Q: What is the starting design, and how does it sit on its target?

The target is a thioredoxin family protein from Chromobacterium: MKNKIDGVGVEVVKFSTSWCGPCKSYAPVFQKAAEALLGDYSFAEVLPEDVDFRSYGVANVPTTIVFVDGFEQGRKQGAMMTTEQIKQFVEASL

The binder is an antibody Fv, numbered sequentially along each chain: VH: EVKLLESGPGLVAPSESLSITCTISGFSLDDYFVSWIRQPPGKGLEWLGVIIRGARTRFNSLFKSRLSITRDNSKSQVFLEMDSLQTDDTAMYYCAKSDIGGGLDYWGQGTSVTVSS VL: EIVMTQSPKFMSTSIGDRVNITCKATQNIYITLTWYQQKPGQSPQALIFLADERATGVPARFTGSGSGTDFTLTINNVKSEDLADYFCLQNLRLPMTFGSGTKLEIK

Predicted starting complex, target first:
Amino acid sequence: MKNKIDGVGVEVVKFSTSWCGPCKSYAPVFQKAAEALLGDYSFAEVLPEDVDFRSYGVANVPTTIVFVDGFEQGRKQGAMMTTEQIKQFVEASL
Amino acid sequence: EVKLLESGPGLVAPSESLSITCTISGFSLDDYFVSWIRQPPGKGLEWLGVIIRGARTRFNSLFKSRLSITRDNSKSQVFLEMDSLQTDDTAMYYCAKSDIGGGLDYWGQGTSVTVSS
Amino acid sequence: EIVMTQSPKFMSTSIGDRVNITCKATQNIYITLTWYQQKPGQSPQALIFLADERATGVPARFTGSGSGTDFTLTINNVKSEDLADYFCLQNLRLPMTFGSGTKLEIK
Repeated sequence: MKNKIDGVGVEVVKFSTSWCGPCKSYAPVFQKAAEALLGDYSFAEVLPEDVDFRSYGVANVPTTIVFVDGFEQGRKQGAMMTTEQIKQFVEASL
Repeated sequence: EVKLLESGPGLVAPSESLSITCTISGFSLDDYFVSWIRQPPGKGLEWLGVIIRGARTRFNSLFKSRLSITRDNSKSQVFLEMDSLQTDDTAMYYCAKSDIGGGLDYWGQGTSVTVSS
Repeated sequence: EIVMTQSPKFMSTSIGDRVNITCKATQNIYITLTWYQQKPGQSPQALIFLADERATGVPARFTGSGSGTDFTLTINNVKSEDLADYFCLQNLRLPMTFGSGTKLEIK
């Protein structure tokens, strides 16, 4: 899983911190979605040391943003509980 | 030092095409985005489109049928083409740089285009 | 498309005054708002990034505030060199959209 935003193609990016409780429970669900949708989309996790969260308007973690060519298409604040929820969110954002 | 410089034809006849070149230095077209913006005399700014990594483009829907944006990395140049110009396309045309998803941090000085009827 | 409504269109002020210029977005843009200054005959120059962060070399008398949909550029202790047009930009979503501009005149 990448730790950066490439600015090209369809990218599903999780903004999180290493000390966030909800981020811990979200991490395995996000990882399973990344594996299940491998080849369809690019998946990334970014921490505050990887990017400036303010530049993307992220004040709360976890937050998941879908980018197309580096521009936001949709976002979801809070953890998603199933890989199906993640898939539906991504498709609805496109 | 980041610089952008626009070069265009100055005067264009109605129904003709516009071609403007943005020559850049101090940054790589592989790492940053270049947008085109115009400003009609005495009026506000209009974002026209952007060229991003891989030479992919996105356009303002108001103009997308008439616009083409391309680049030549070996020359550090970005090109704006606009078809079917009319007098209301008279404006100052700018190119400007941004980070991925960022605001326009550096602008060229602009090039004036007049469409005379 | 996110519409940016800027006010006032014109402002005439005196040296030393405090000026407020506002931008309002039709949708939540968080803090992804940039303020620009355009002096007569010049290209735009960035003043404030991310709603409140001054660009390099911008005097402290320029401040930005707000988040979400309502944003303010404040010019404290206006100086003669502040004669310019001012405008905001949102870049959260394409198309990028500008406020209509504010012409600041000095009496």

A: All structures here are computed, and every statement about binding comes from a prediction of the interface, not a measurement. Heavy Phe33 and Val50 and light Leu94 and Met96 gather around target Phe71. Heavy Arg56 forms a salt bridge with target Asp69, while heavy Arg53 and Ile100 meet the target loop at Asp6 and Gly7. Light Asp52 and Glu53 pair with Arg54 on a target helix, and light Leu50 makes a backbone hydrogen bond to that same arginine.

Q: What happens with heavy Arg53 to Tyr and light Ile31 to Glu?

A: Predicted binding is greatly reduced. In the baseline, heavy Arg53 hydrogen-bonds to the backbone of target Asp6, and light Ile31 rests against target Arg54. The mutant cannot be placed reliably on the target, so neither replacement can be singled out.

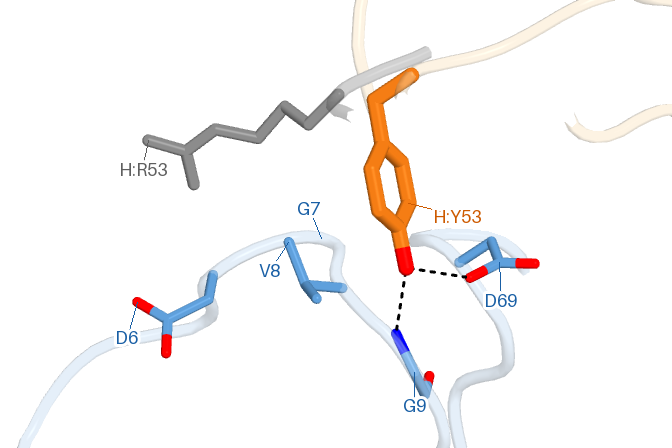
Heavy Arg53 to Tyr near target Asp6 and Val8, with the old side chain gray, the new one orange and target residues blue. Each close-up shows one of several predicted models, with close polar atoms joined by dashes; the discussion ignores those that don't recur across predictions.

Q: And heavy Gly54 to Asp with light Ile31 to Val?

A: The modelled interface improves, and this mutant becomes the baseline. Heavy Asp54 grazes target Val8, where glycine had no stable contact, and the shorter light Val31 eases away from target Arg54. These small differences do not explain the gain or show which replacement supplies it.

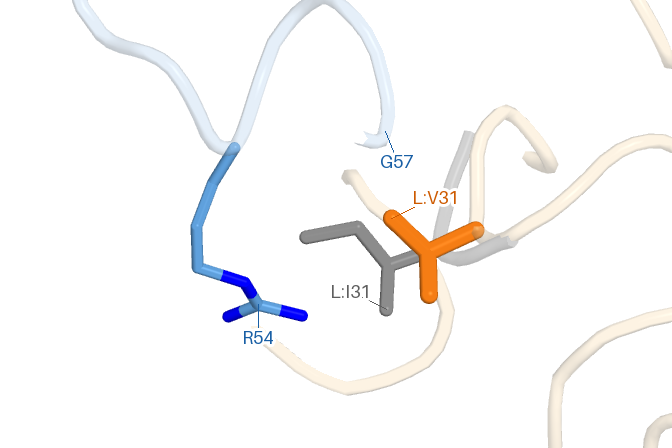
Light Ile31 to Val beside target Arg54 and Gly57.

Q: What about heavy Phe33 to Arg with light Glu53 to Ile?

A: Predicted binding is essentially unchanged, so the baseline stays. Heavy Arg33 trades the ring's packing against target Gly7 and Phe71 for hydrogen bonds to the backbone of target Gly7 and Asp69. Light Ile53 touches target Arg54 but cannot keep the salt bridge, and hydrogen bonds from heavy Arg53, heavy Ile100 and light Leu50 disappear. Gains and losses may cancel.

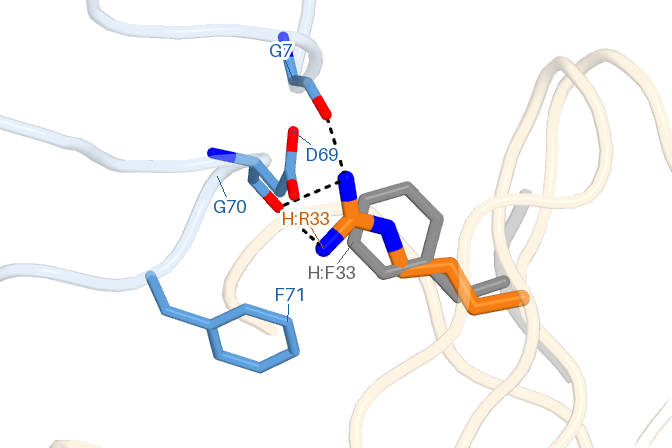
Heavy Phe33 to Arg among target Gly7, Asp69 and Phe71.

Q: How does heavy Ile52 to Leu fare?

A: The modelled interface deteriorates. Either side chain lies against target Asp69, but heavy Val50 loses its packing with target Phe71, as does light Leu50 with target Arg54. Light Arg93 gains a contact with target Gln73. Moving the side chain's branch point may shift how the whole Fv sits.

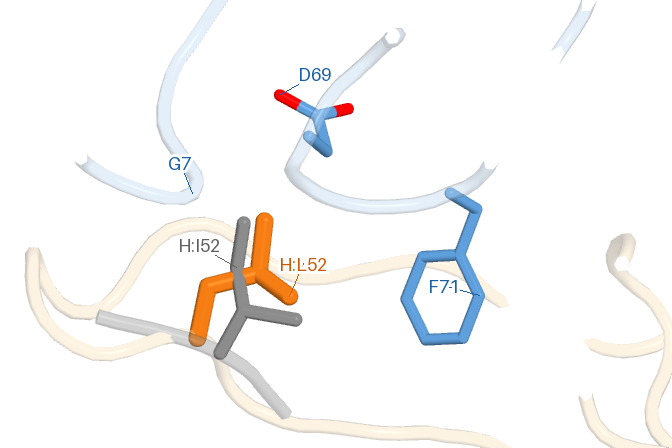
Heavy Ile52 to Leu with target Gly7, Asp69 and Phe71.

Q: What follows from heavy Arg56 to His plus heavy Ile100 to Tyr?

A: Predicted binding is sharply reduced. The baseline has a salt bridge from heavy Arg56 to target Asp69, while heavy Ile100 touches target Gly7 and makes a backbone hydrogen bond to target Tyr56. No dependable arrangement emerges for the mutant. Lost charge, added bulk or both could be responsible.

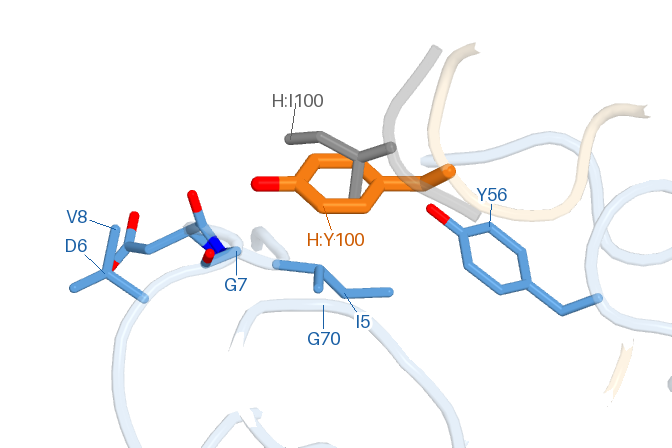
Heavy Ile100 to Tyr near target Asp6, Gly7 and Tyr56.

Q: And heavy Arg56 to Gln alone?

A: The modelled interface deteriorates severely. Neutral glutamine only brushes target Asp69, so the salt bridge is gone. Heavy Val50 also leaves target Phe71, and light Leu50 loses its hydrogen bond to target Arg54. This single replacement suggests that the charge pair helps hold both chains in place.

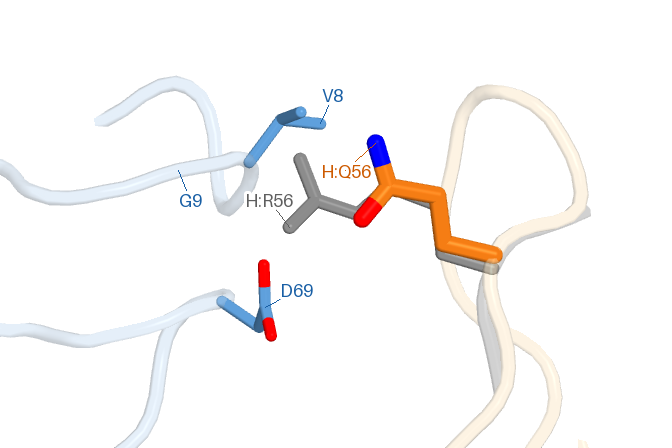
Heavy Arg56 to Gln beside target Val8 and Asp69.

Q: What does light Asn91 to His do?

A: Predicted binding is improved, and the replacement joins the baseline. Asparagine had no lasting contact, whereas histidine just reaches target Phe71, and heavy Ile100 now meets target Gly70. The larger ring may fill space at the edge of the cluster around target Phe71.

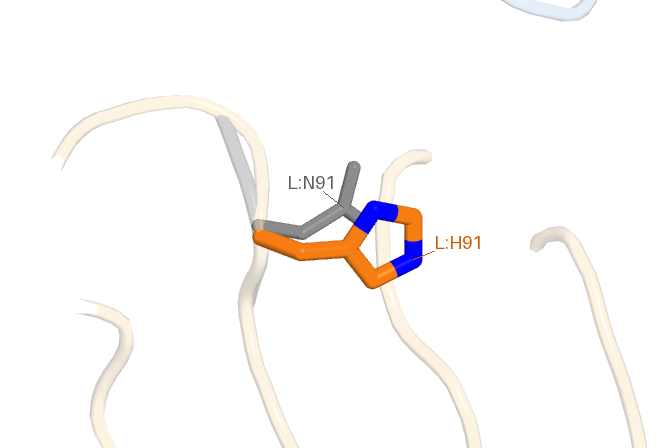
Light Asn91 to His, with no target residue close enough to be drawn.

Q: How about light Leu94 to Val?

A: This mutant has reduced predicted binding. Valine contacts target Phe71 as leucine did, while neighbouring light Arg93 loses a salt bridge with target Glu72. Valine branches close to the backbone, which might strain this loop, but the contacts do not settle the cause.

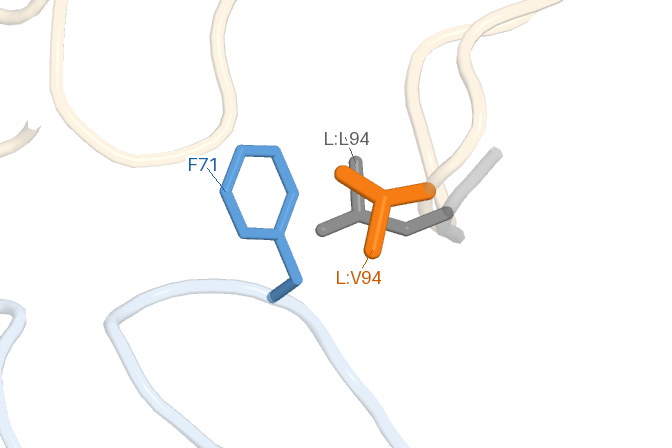
Light Leu94 to Val next to target Phe71.

Q: What comes of heavy Arg53 to Ser with light Asp52 to Lys?

A: Predicted binding is greatly reduced. Heavy Ser53 loses the hydrogen bond to the backbone of target Asp6 and only skims target Val8. Light Lys52 gives up the salt bridge with target Arg54, and light Leu50 loses its hydrogen bond there too. Lysine and arginine plausibly repel, though the two replacements cannot be weighed separately.

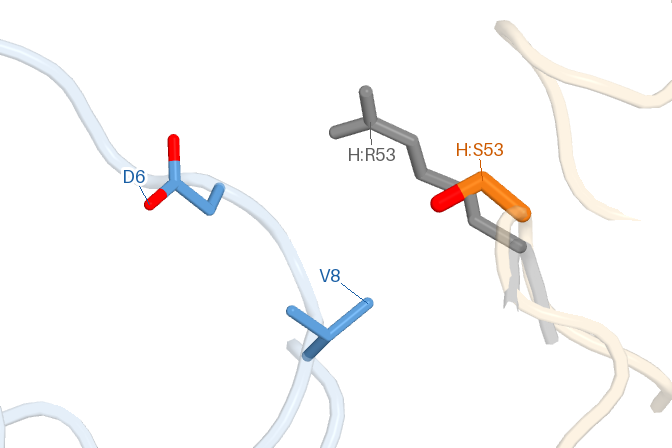
Heavy Arg53 to Ser near target Asp6 and Val8.

Q: And heavy Val50 to Pro?

A: The modelled interface deteriorates badly. Both residues make only marginal contact with target Phe71, and the losses lie elsewhere: heavy Phe33 leaves target Gly7, heavy Ile52 leaves target Val8, and heavy Arg53 stops hydrogen-bonding to target Asp6. Proline restricts the backbone and lacks an amide hydrogen, so it may distort the support for these residues.

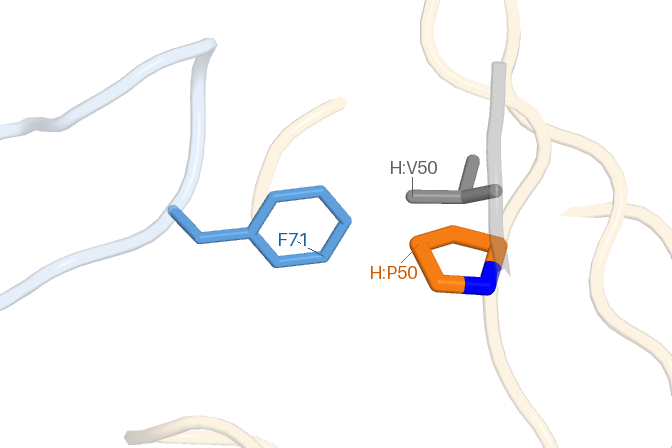
Heavy Val50 to Pro beside target Phe71.

Q: What about heavy Arg58 to Lys together with light Tyr30 to Asp?

A: Predicted binding is reduced. Heavy Lys58 keeps the salt bridge that arginine makes with target Asp69 in the baseline. Light Asp30 stays against target Gly57 but loses tyrosine's packing and hydrogen bond with target Arg75, while other contacts come and go. Aspartate may be too short despite its complementary charge, although its effect is not isolated.

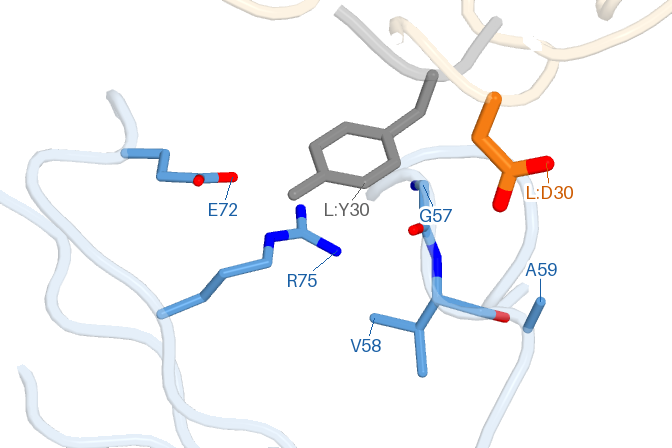
Light Tyr30 to Asp with target Gly57, Glu72 and Arg75.

Q: How does light Leu94 to Ala turn out?

A: The modelled interface improves, giving a new baseline. Alanine still meets target Phe71, heavy Arg58 gains packing against target Asp69 and Phe71, and heavy Arg56 reaches target Val8. Some contacts lapse, including the light Arg93 salt bridge, so that loss alone cannot explain the valine result. Alanine may leave room for the heavy chain to settle in a way valine does not.

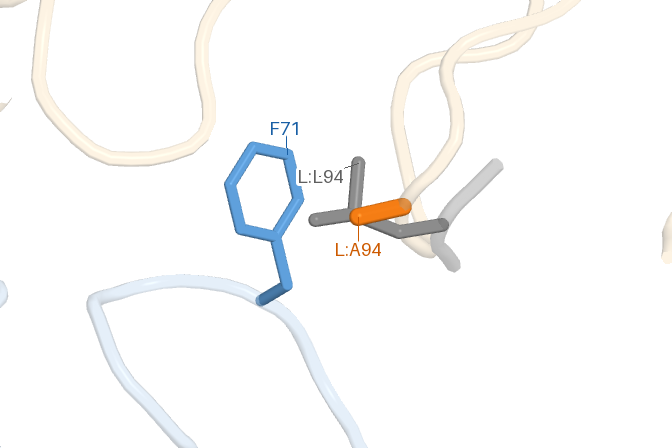
Light Leu94 to Ala next to target Phe71.

Q: And light Met96 to Thr?

A: Predicted binding is reduced. Methionine lies against target Phe71, which the shorter, more polar threonine scarcely reaches. This position seems to need a longer nonpolar side chain.

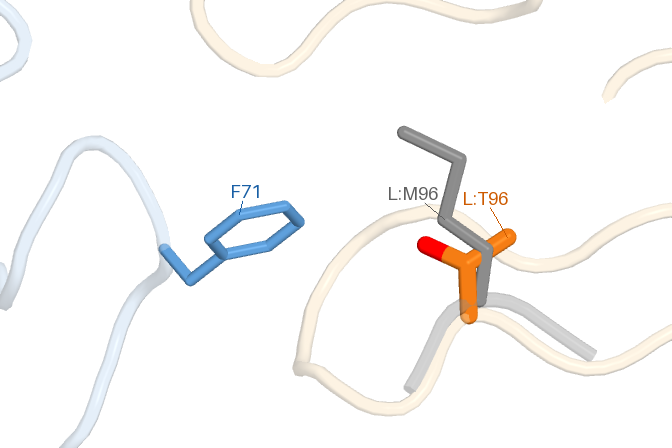
Light Met96 to Thr beside target Phe71.

Q: What is the effect of heavy Arg58 to Asp?

A: The modelled interface deteriorates sharply. Arginine's salt bridge with target Asp69 and its packing against target Phe71 vanish, and aspartate finds no stable partner. Light Leu92 also loses its backbone hydrogen bond with target Glu72. Repulsion from target Asp69 is a likely contributor, given that lysine here preserved the bridge.

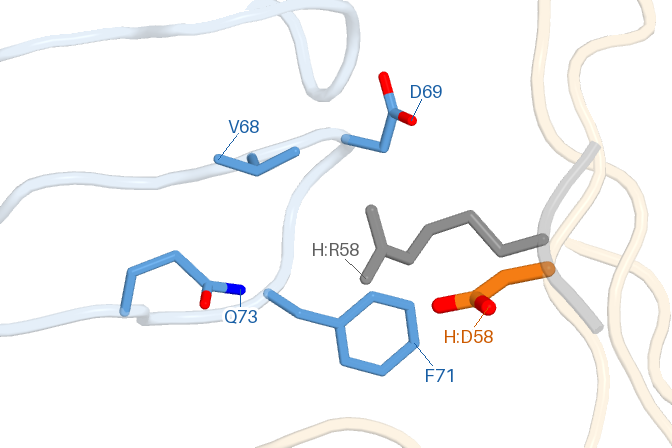
Heavy Arg58 to Asp near target Asp69 and Phe71.

Q: What happens when heavy Phe33 to Arg comes with light Arg93 to Tyr?

A: Predicted binding is improved, and both replacements enter the baseline. Heavy Arg33 exchanges packing against target Gly7 and Gly70 for hydrogen bonds to the backbone of target Gly7 and Asp69, whose carbonyls suit its donor groups. Light Tyr93 rests against target Glu72 instead of bonding to the backbone of target Gln73. The same heavy replacement gave no net gain with another partner on an earlier baseline, so context appears to matter.

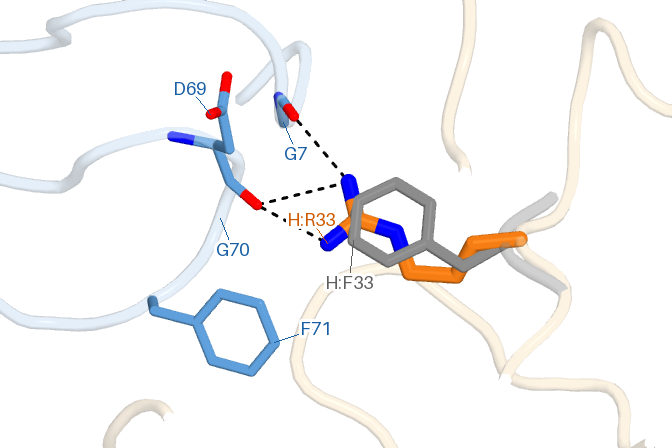
Heavy Phe33 to Arg among target Gly7, Asp69 and Gly70.

Q: And heavy Arg33 to Asp?

A: The modelled interface deteriorates, so arginine stays. Aspartate cannot donate those hydrogen bonds and makes no consistent target contact. A new hydrogen bond from light Tyr93 to target Glu72 does not compensate. This supports a role for heavy Arg33, without showing that it alone outperforms phenylalanine.

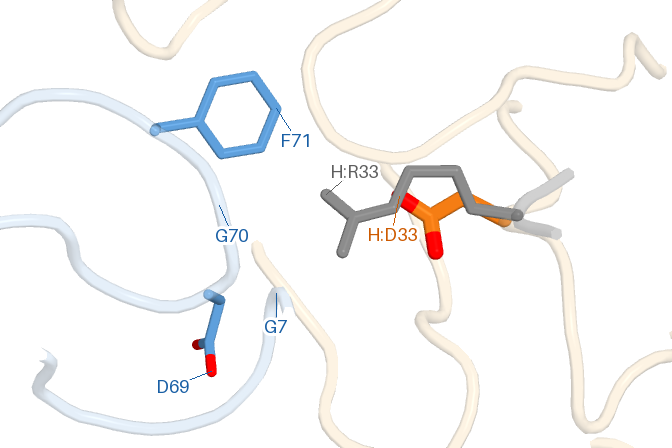
Heavy Arg33 to Asp near target Gly7 and Asp69.

Q: Which design is best overall?

A: It carries heavy Phe33 to Arg and Gly54 to Asp, plus light Ile31 to Val, Asn91 to His, Arg93 to Tyr and Leu94 to Ala. Its predicted binding is greatly improved over the start, and its interface is modelled with confidence.

Its sequence is: VH: EVKLLESGPGLVAPSESLSITCTISGFSLDDYRVSWIRQPPGKGLEWLGVIIRDARTRFNSLFKSRLSITRDNSKSQVFLEMDSLQTDDTAMYYCAKSDIGGGLDYWGQGTSVTVSS VL: EIVMTQSPKFMSTSIGDRVNITCKATQNIYVTLTWYQQKPGQSPQALIFLADERATGVPARFTGSGSGTDFTLTINNVKSEDLADYFCLQHLYAPMTFGSGTKLEIK

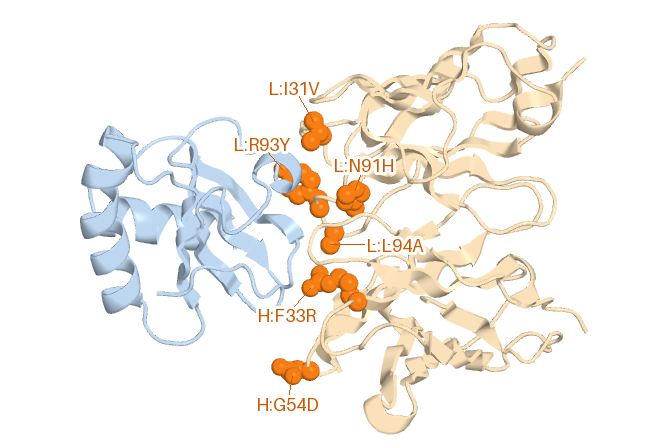
The whole final complex, with the target pale blue, the binder pale orange and side chains that differ from the start as orange spheres.

Q: What does this target want from a binder?

A: The predictions favor positive charge around target Asp69, with arginines at heavy 56 and 58 forming salt bridges and another at heavy 33 donating hydrogen bonds to the target backbone. Around target Phe71 they favor carefully sized nonpolar residues: valine at heavy 50, a long methionine at light 96 and a small alanine at light 94, with light His91 nearby. Acidic light Asp52 and Glu53 suit target Arg54, light Tyr30 suits target Arg75, and heavy Arg53 and Ile100 cover the target loop from Asp6 to Val8, though the evidence for these comes from paired replacements.

The predictions disfavor neutralizing heavy 56, acids at heavy 33 or 58, proline at heavy 50 and threonine at light 96. Shape matters as well as chemistry, since even leucine at heavy 52 or valine at light 94 reduces predicted binding.